User: The target is a cystatin domain-containing protein from Clupeoidei.

Target sequence: MAKFWGALFIYLTSALFTSYGAQVDQGLADKAANFAMSVYNHNSKEEFLYKLLSFDFKKIQVIAGTEYIINAKIELTNCQKSNYDEPEECSSSNTRNNLKRQQCHFVVVVLAGERKGLLQSICREHH

Starting minibinder sequence: MKNFAEWYALAESPQEQVLLVLFFTDMERAGRLEEANRSSDAEIQRHFAAFKRKYPNFAFQDG

Structure prediction before any mutation:
Amino acid sequence: MAKFWGALFIYLTSALFTSYGAQVDQGLADKAANFAMSVYNHNSKEEFLYKLLSFDFKKIQVIAGTEYIINAKIELTNCQKSNYDEPEECSSSNTRNNLKRQQCHFVVVVLAGERKGLLQSICREHH
Amino acid sequence: MKNFAEWYALAESPQEQVLLVLFFTDMERAGRLEEANRSSDAEIQRHFAAFKRKYPNFAFQDG
């Protein structure tokens, strides 16, 4: 009987640590993706802001931090860059003739104190 | 001769620290970290300058 309780405790604590680690990783990946998006929008020649629709990521340990390899889907919004809007508050164009989407590859390194470096930003039209 | 930790501690800015991480990570991935550790300071400085020129679009965020 004690063996079952011990095994259950080990299982539950292991599951909690795995879930906590995955949630922290997702939080850091979200910040990395948003950083890449802010740089993309700043450098874009488009009049309107892109917003992040979704992304996946892989993480790789680097010598003093973590590298996030991000594959993102982004969409042009109806918010003008000149209006200083927040992209997440912008409506996507949902008319069938105005959707403009891109598939992007971002490489972001994250160090202690959440300092970030964007090494690669390559986007292409998504059909 | 300096290793990564010594270069990192001597960096003049948080942005330079990030660039040093990227630079030494590239050398580690290429299997050249021990060669880098044996290199003169001047040689590392030249290679680091060349590294920075390869990524003119590098962007930094401090926290």

All structures and binding effects here are computed predictions, not measurements.

Does the Y8T variant show enhanced affinity over the starting design?

Reply: No, predicted affinity is greatly diminished. Binder Y8, in helix 1, hydrogen bonds to target R115, whereas T8 makes no lasting contact. Binder T25 also loses its hydrogen bond to the backbone of target I63. Threonine may be too small to replace the aromatic ring, and the starting sequence remains the working design.

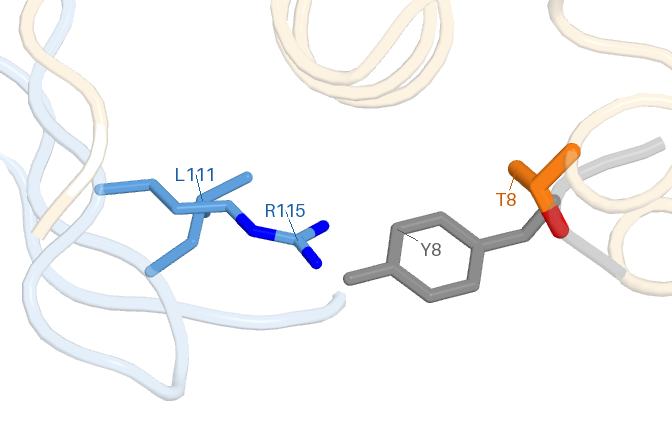
Y8T beside target L111 and R115, with the old side chain gray, the new one orange and target residues blue. Each close-up shows one of several predicted models, with close polar atoms joined by dashes; only those that persist from model to model count as bonds in the text.

User: Does binding get worse or better with T25S/E28R/Q61E?

Reply: Much worse, the predictions say. In helix 2, binder T25 rests against target V62 and hydrogen bonds to the target's I63 backbone, while S25 only grazes the surface. Binder R28 and E61 form salt bridges with target E67 and K116, respectively. These apparently cannot offset the lost threonine contacts, though no change is tested alone.

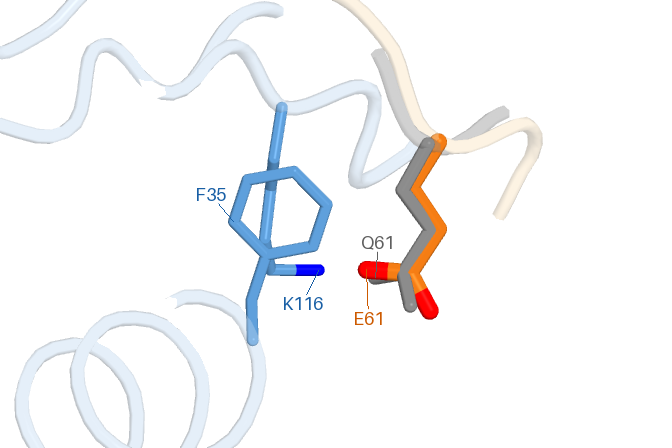
Q61E with target F35 and K116.

User: Does the Y55L variant lose affinity for the target?

Reply: No, it is predicted to gain affinity. Binder Y55, in a loop, lies against target L119, but L55 has no stable contact, and binder Y8 loses its hydrogen bond to target R115. These losses do not explain the gain. Y55L enters the working design.

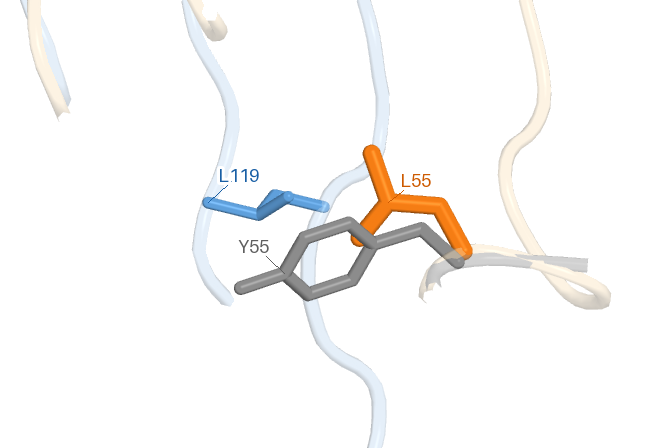
Y55L with target L119.

User: Is L19F/E28K/D62E favourable for binding the target?

Reply: No, it is predicted to be highly unfavourable. Binder loop residue D62 forms a salt bridge with target R115, which the longer E62 hardly contacts. Binder position 19 stays off the target, and 28 stays marginal. The reach of the acidic side chain may matter, although the three effects cannot be separated.

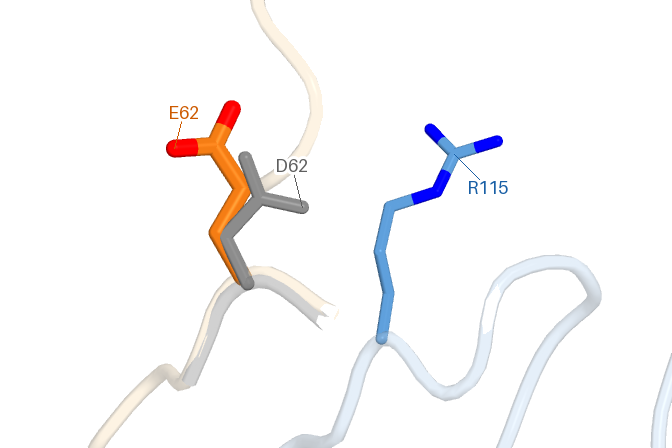
D62E with target R115.

User: Does Q17E/Q45E/L55Y show enhanced affinity over the working design?

Reply: No, computed affinity is diminished. Binder E17, in helix 2, turns a hydrogen bond to target R115 into a salt bridge, while position 45, in helix 4, stays off the interface. Binder Y55 regains target L119. Undoing the helpful Y55L change plausibly contributes to the decline.

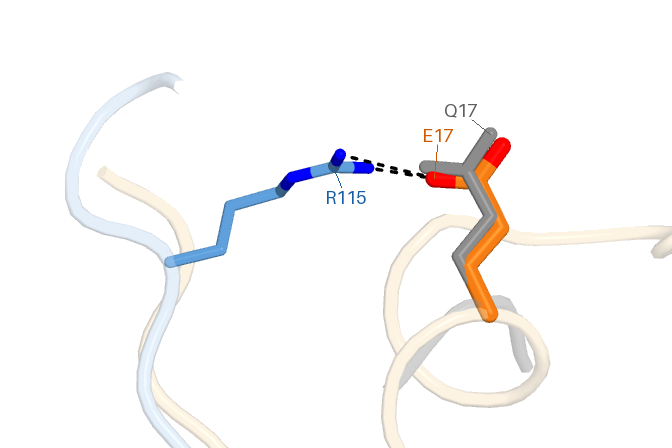
Q17E with target R115.

User: Is binding worse or better with A59R?

Reply: It is expected to be much worse. Binder loop residue A59 nestles against target V39 and L118. Arginine keeps the V39 contact and the backbone hydrogen bond with L118, but loses the packing against that leucine. A long, charged side chain probably fits this hydrophobic spot poorly.

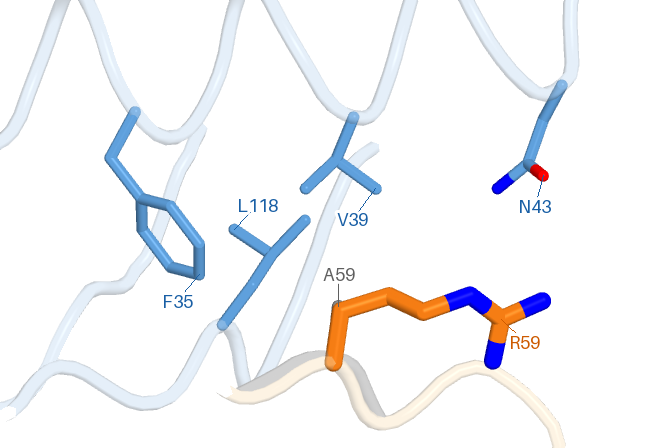
A59R with target F35, V39, N43 and L118.

User: Does the F58Y variant lose affinity?

Reply: Yes, much of the predicted affinity is lost. The ring at binder loop position 58 moves from target G117 to V39 and H42. Binder V21 and T25 lose their contacts with target I63, and binder A59 leaves target V39. The added hydroxyl may force the loop to sit differently.

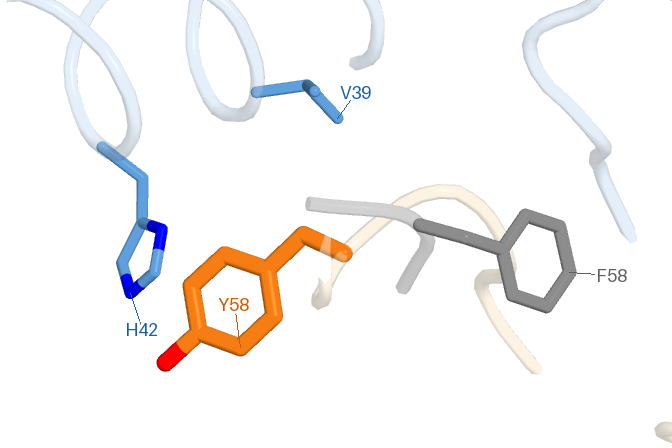
F58Y with target V39 and H42, the old binder overlaid on the new pose.

User: Is P14L/F24Y/F58L a favourable set of changes?

Reply: No, it is modelled as strongly unfavourable. Binder L14 keeps proline's contact with target R115, but binder Y24 only brushes target I63, where phenylalanine fits closely. Binder position 58 shifts from target G117 to L119, and binder L22 loses target V109. Disturbed hydrophobic packing is a possible cause, with no single change isolated.

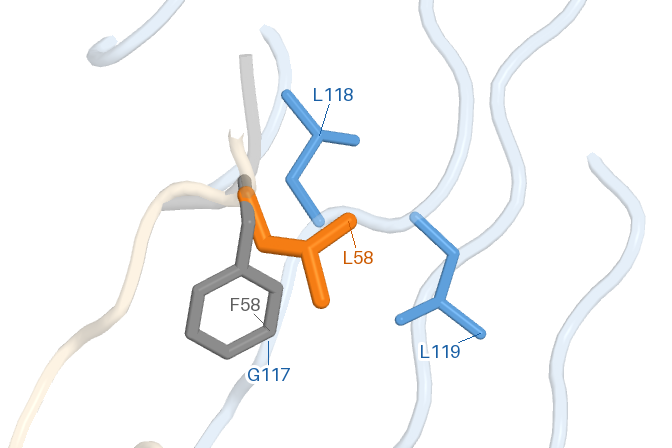
F58L with target G117, L118 and L119.

User: Does V21E/L55A/F60L enhance affinity over the working design?

Reply: No, predicted affinity is sharply diminished, and no reliable binding arrangement emerges. In the working design, binder V21 sits against target I63 and L111, while binder L55 and F60 contribute little contact. Placing a charge against that nonpolar patch is the likeliest problem, though this is an inference.

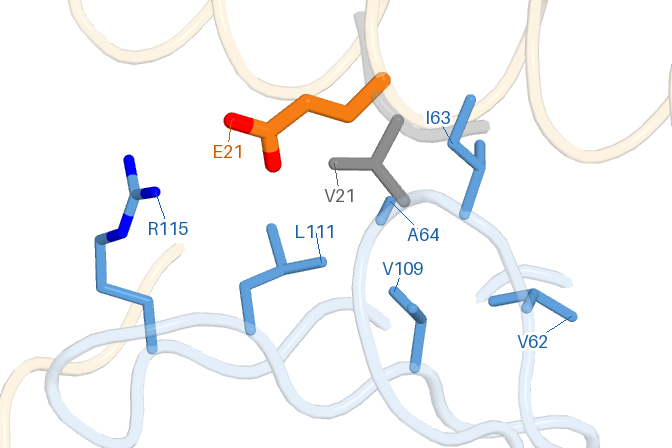
V21E with target residues including V62, I63, A64 and L111.

User: Does binding get worse or better with V21I/A59R/G63A?

Reply: Far worse, by prediction, and the binder cannot be placed with confidence. All three changes add bulk, including at the binder's last residue, which skims target G113, E114 and R115. A59R is already damaging alone, so this says little about the other two.

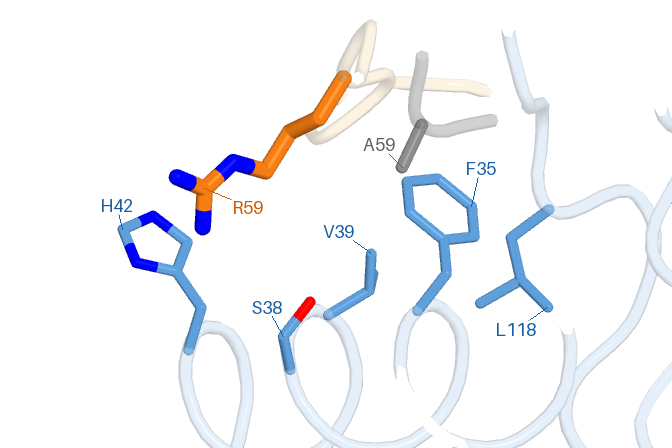
A59R with target residues including F35, V39 and L118.

User: Does the Y8F/L19F/Q45E variant lose affinity?

Reply: No, it gains predicted affinity. Binder F8 touches target L111 more lightly than Y8, and binder positions 19 and 45 still make no steady contact. Elsewhere, binder V21 moves from target I63 to A64, binder L22 gains target G117, and binder F51 gains target L119, while binder T25 and L33 lose target I63. The benefit may come from this indirect repacking, but no one change can be credited. All three join the working design.

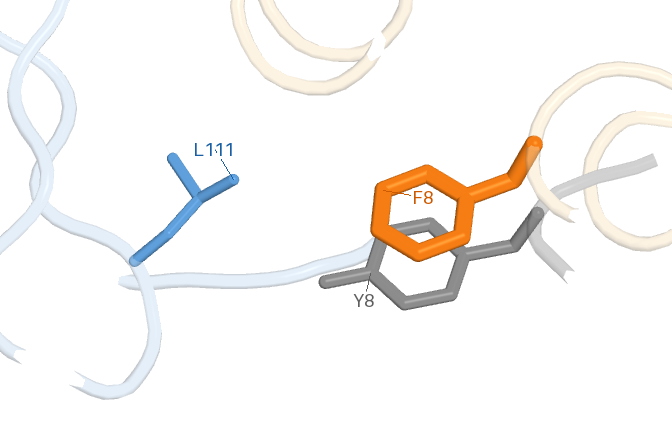
Y8F with target L111.

User: Is L55A/A59S/D62Y favourable for binding?

Reply: No, it is computed to be very unfavourable, with no dependable model of the complex. Tyrosine cannot reproduce the salt bridge from binder D62 to target R115. The other changes shorten a side chain near target L118 and L119 and add polarity where the backbones pair. Any of these could contribute.

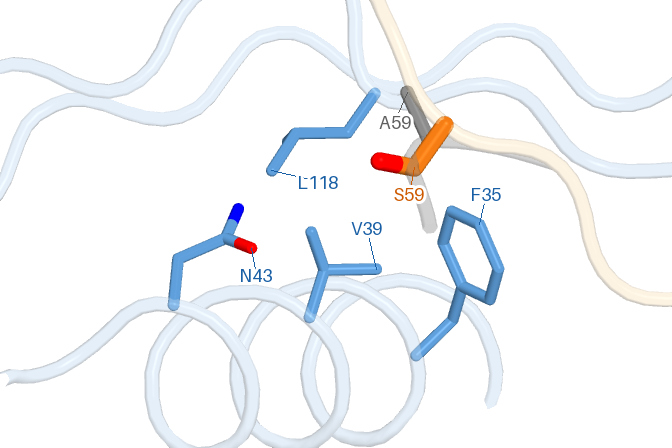
A59S with target F35, V39, N43 and L118.

User: Does A59F show enhanced affinity over the working design?

Reply: No, modelled affinity falls steeply. Binder F59 keeps the backbone hydrogen bond to target L118 and adds packing against it. However, binder V21, L22 and F51 lose target A64, G117 and L119, respectively. Accommodating a large ring here seems to unsettle packing elsewhere.

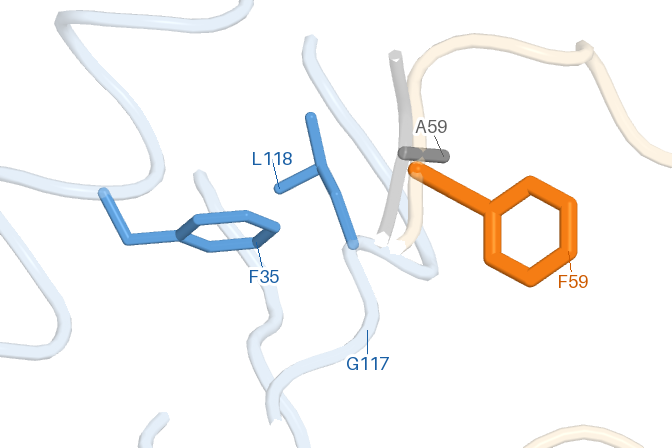
A59F with target F35, G117 and L118.

User: Is binding worse or better with E28Y?

Reply: Much worse, according to the prediction. Binder E28 lightly touches target V62 and I63, while Y28 finds no steady partner. Binder V21, L22 and F51 lose the same contacts as with A59F, although others form, including binder V21 with target V62. The contacts at position 28 itself do not explain so large a drop.

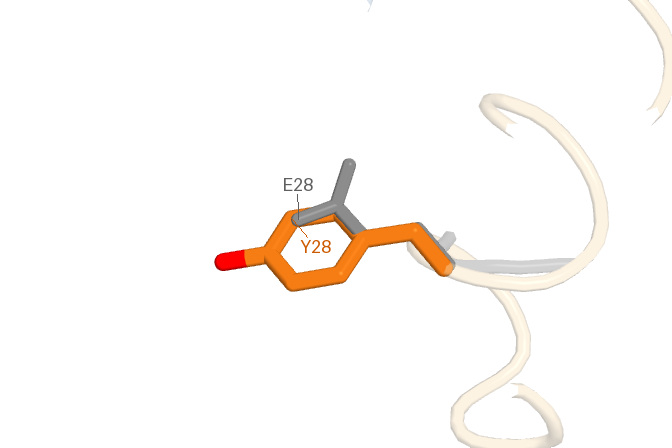
E28Y, the old binder overlaid on the new pose, with no target residue near enough to draw.

User: Does the F24Y variant lose affinity?

Reply: No, predicted affinity is roughly preserved. Either ring in helix 2 only grazes target I63, which may be why the hydroxyl is tolerated. The binder shifts, its V18 trading target L111 for V109 and its V21 trading target A64 for V62. The working design keeps F24.

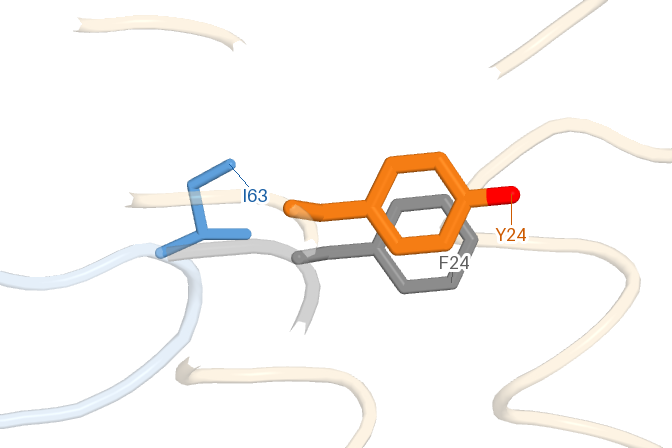
F24Y with target I63, the old binder overlaid on the new pose.

User: Is L22M/D26N/A59V favourable for binding?

Reply: It is predicted to be about neutral. Binder L22 contacts target V109, G117 and L119, whereas M22 keeps only L119, and binder position 26 loses its faint contact. Binder V59 retains the backbone bond and adds packing against target F35 and V39. Gains and losses may cancel, and the working design is unchanged.

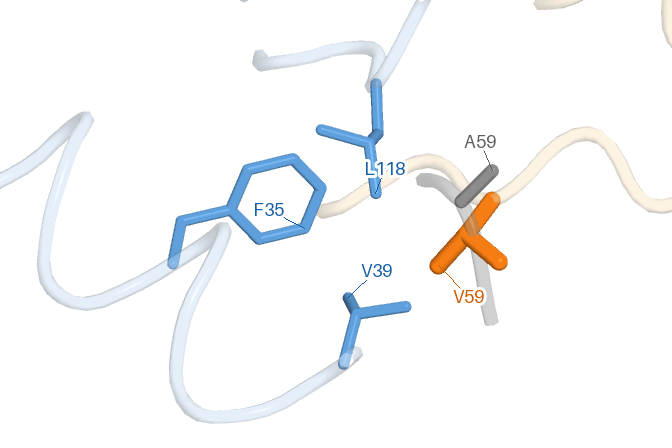
A59V with target F35, V39 and L118.

User: Does V21Y/L22A/F51Y enhance affinity over the working design?

Reply: No, expected affinity is greatly diminished, and the binder's placement is uncertain. The three original residues cover target A64, V109, L111, G117 and L119. Enlarging one, shortening another and adding a hydroxyl to the third probably spoils the fit to this hydrophobic surface.

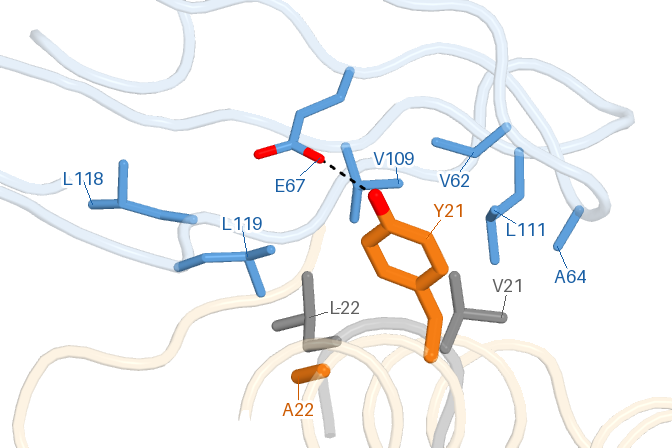
V21Y/L22A with target residues including A64, V109, L111 and L119.

User: Does binding get worse or better with F58I/A59K/D62Y?

Reply: Predicted binding is far worse, with no convincing bound structure. The binder gives up the F58 ring against target H42 and the D62 charge that pairs with target R115. Lysine at binder position 59 also resembles the poorly tolerated arginine. Each is a plausible liability.

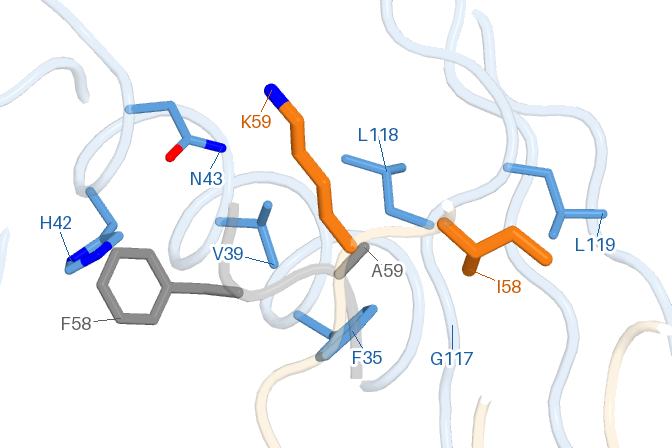
F58I/A59K with target residues including V39, H42 and L118.

User: Does the Q17V/E28L/F58D variant lose affinity?

Reply: Yes, a large loss is predicted, and no trustworthy pose remains. Valine cannot make the side-chain hydrogen bond from binder Q17 to target R115, and aspartate removes the ring beside target H42. Binder E28 has little direct contact, yet E28Y suggests it is sensitive too, so the cause is unresolved.

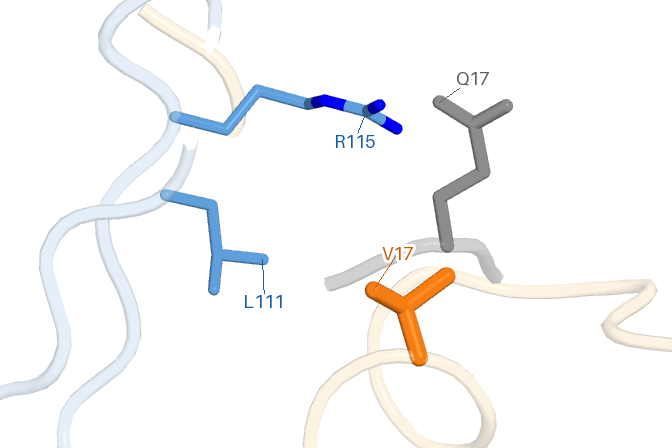
Q17V with target L111 and R115.

User: Which design is best overall?

Reply: The working design carrying Y8F/L19F/Q45E/Y55L. It is predicted to bind far better than the start, with a confidently modelled interface.

Final sequence: MKNFAEWFALAESPQEQVFLVLFFTDMERAGRLEEANRSSDAEIERHFAAFKRKLPNFAFQDG

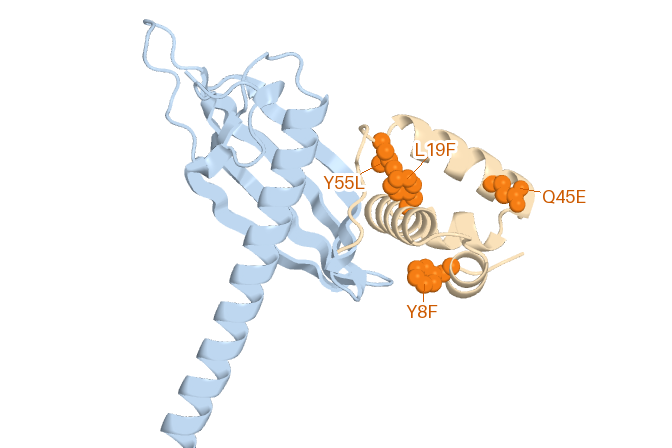
The final complex, with the target pale blue, the binder pale orange and side chains that differ from the start as orange spheres.

User: What does this target want from a binder?

Reply: The predictions favour a largely hydrophobic helical face against the target's strands and its I63 and A64 loop. Binder V18, V21, L22 and T25 supply compact side chains that cover target V62, A64, V109, L111 and L119, supported by the binder's aromatic F4 and F51. Polar contacts complete the site: binder Q17 and D62 offer an amide and a short acid to target R115, and binder R29 pairs with target E67.

In the binder's closing loop, the backbones of A59 and Q61 bond to target L118 and K116. The predictions favour phenylalanine at binder position 58, alanine or perhaps valine at 59, and leucine over tyrosine at 55. In helix 1, they favour an aromatic ring at 8.

They argue against arginine or phenylalanine at binder position 59 and tyrosine at 28 or 58. Combined changes also caution, less certainly, against charge or bulk at 21, shortening L22 or T25, and replacing D62. An added salt bridge or ring contact does not ensure better predicted binding, so each change is best judged by how the helical face and loop fit together.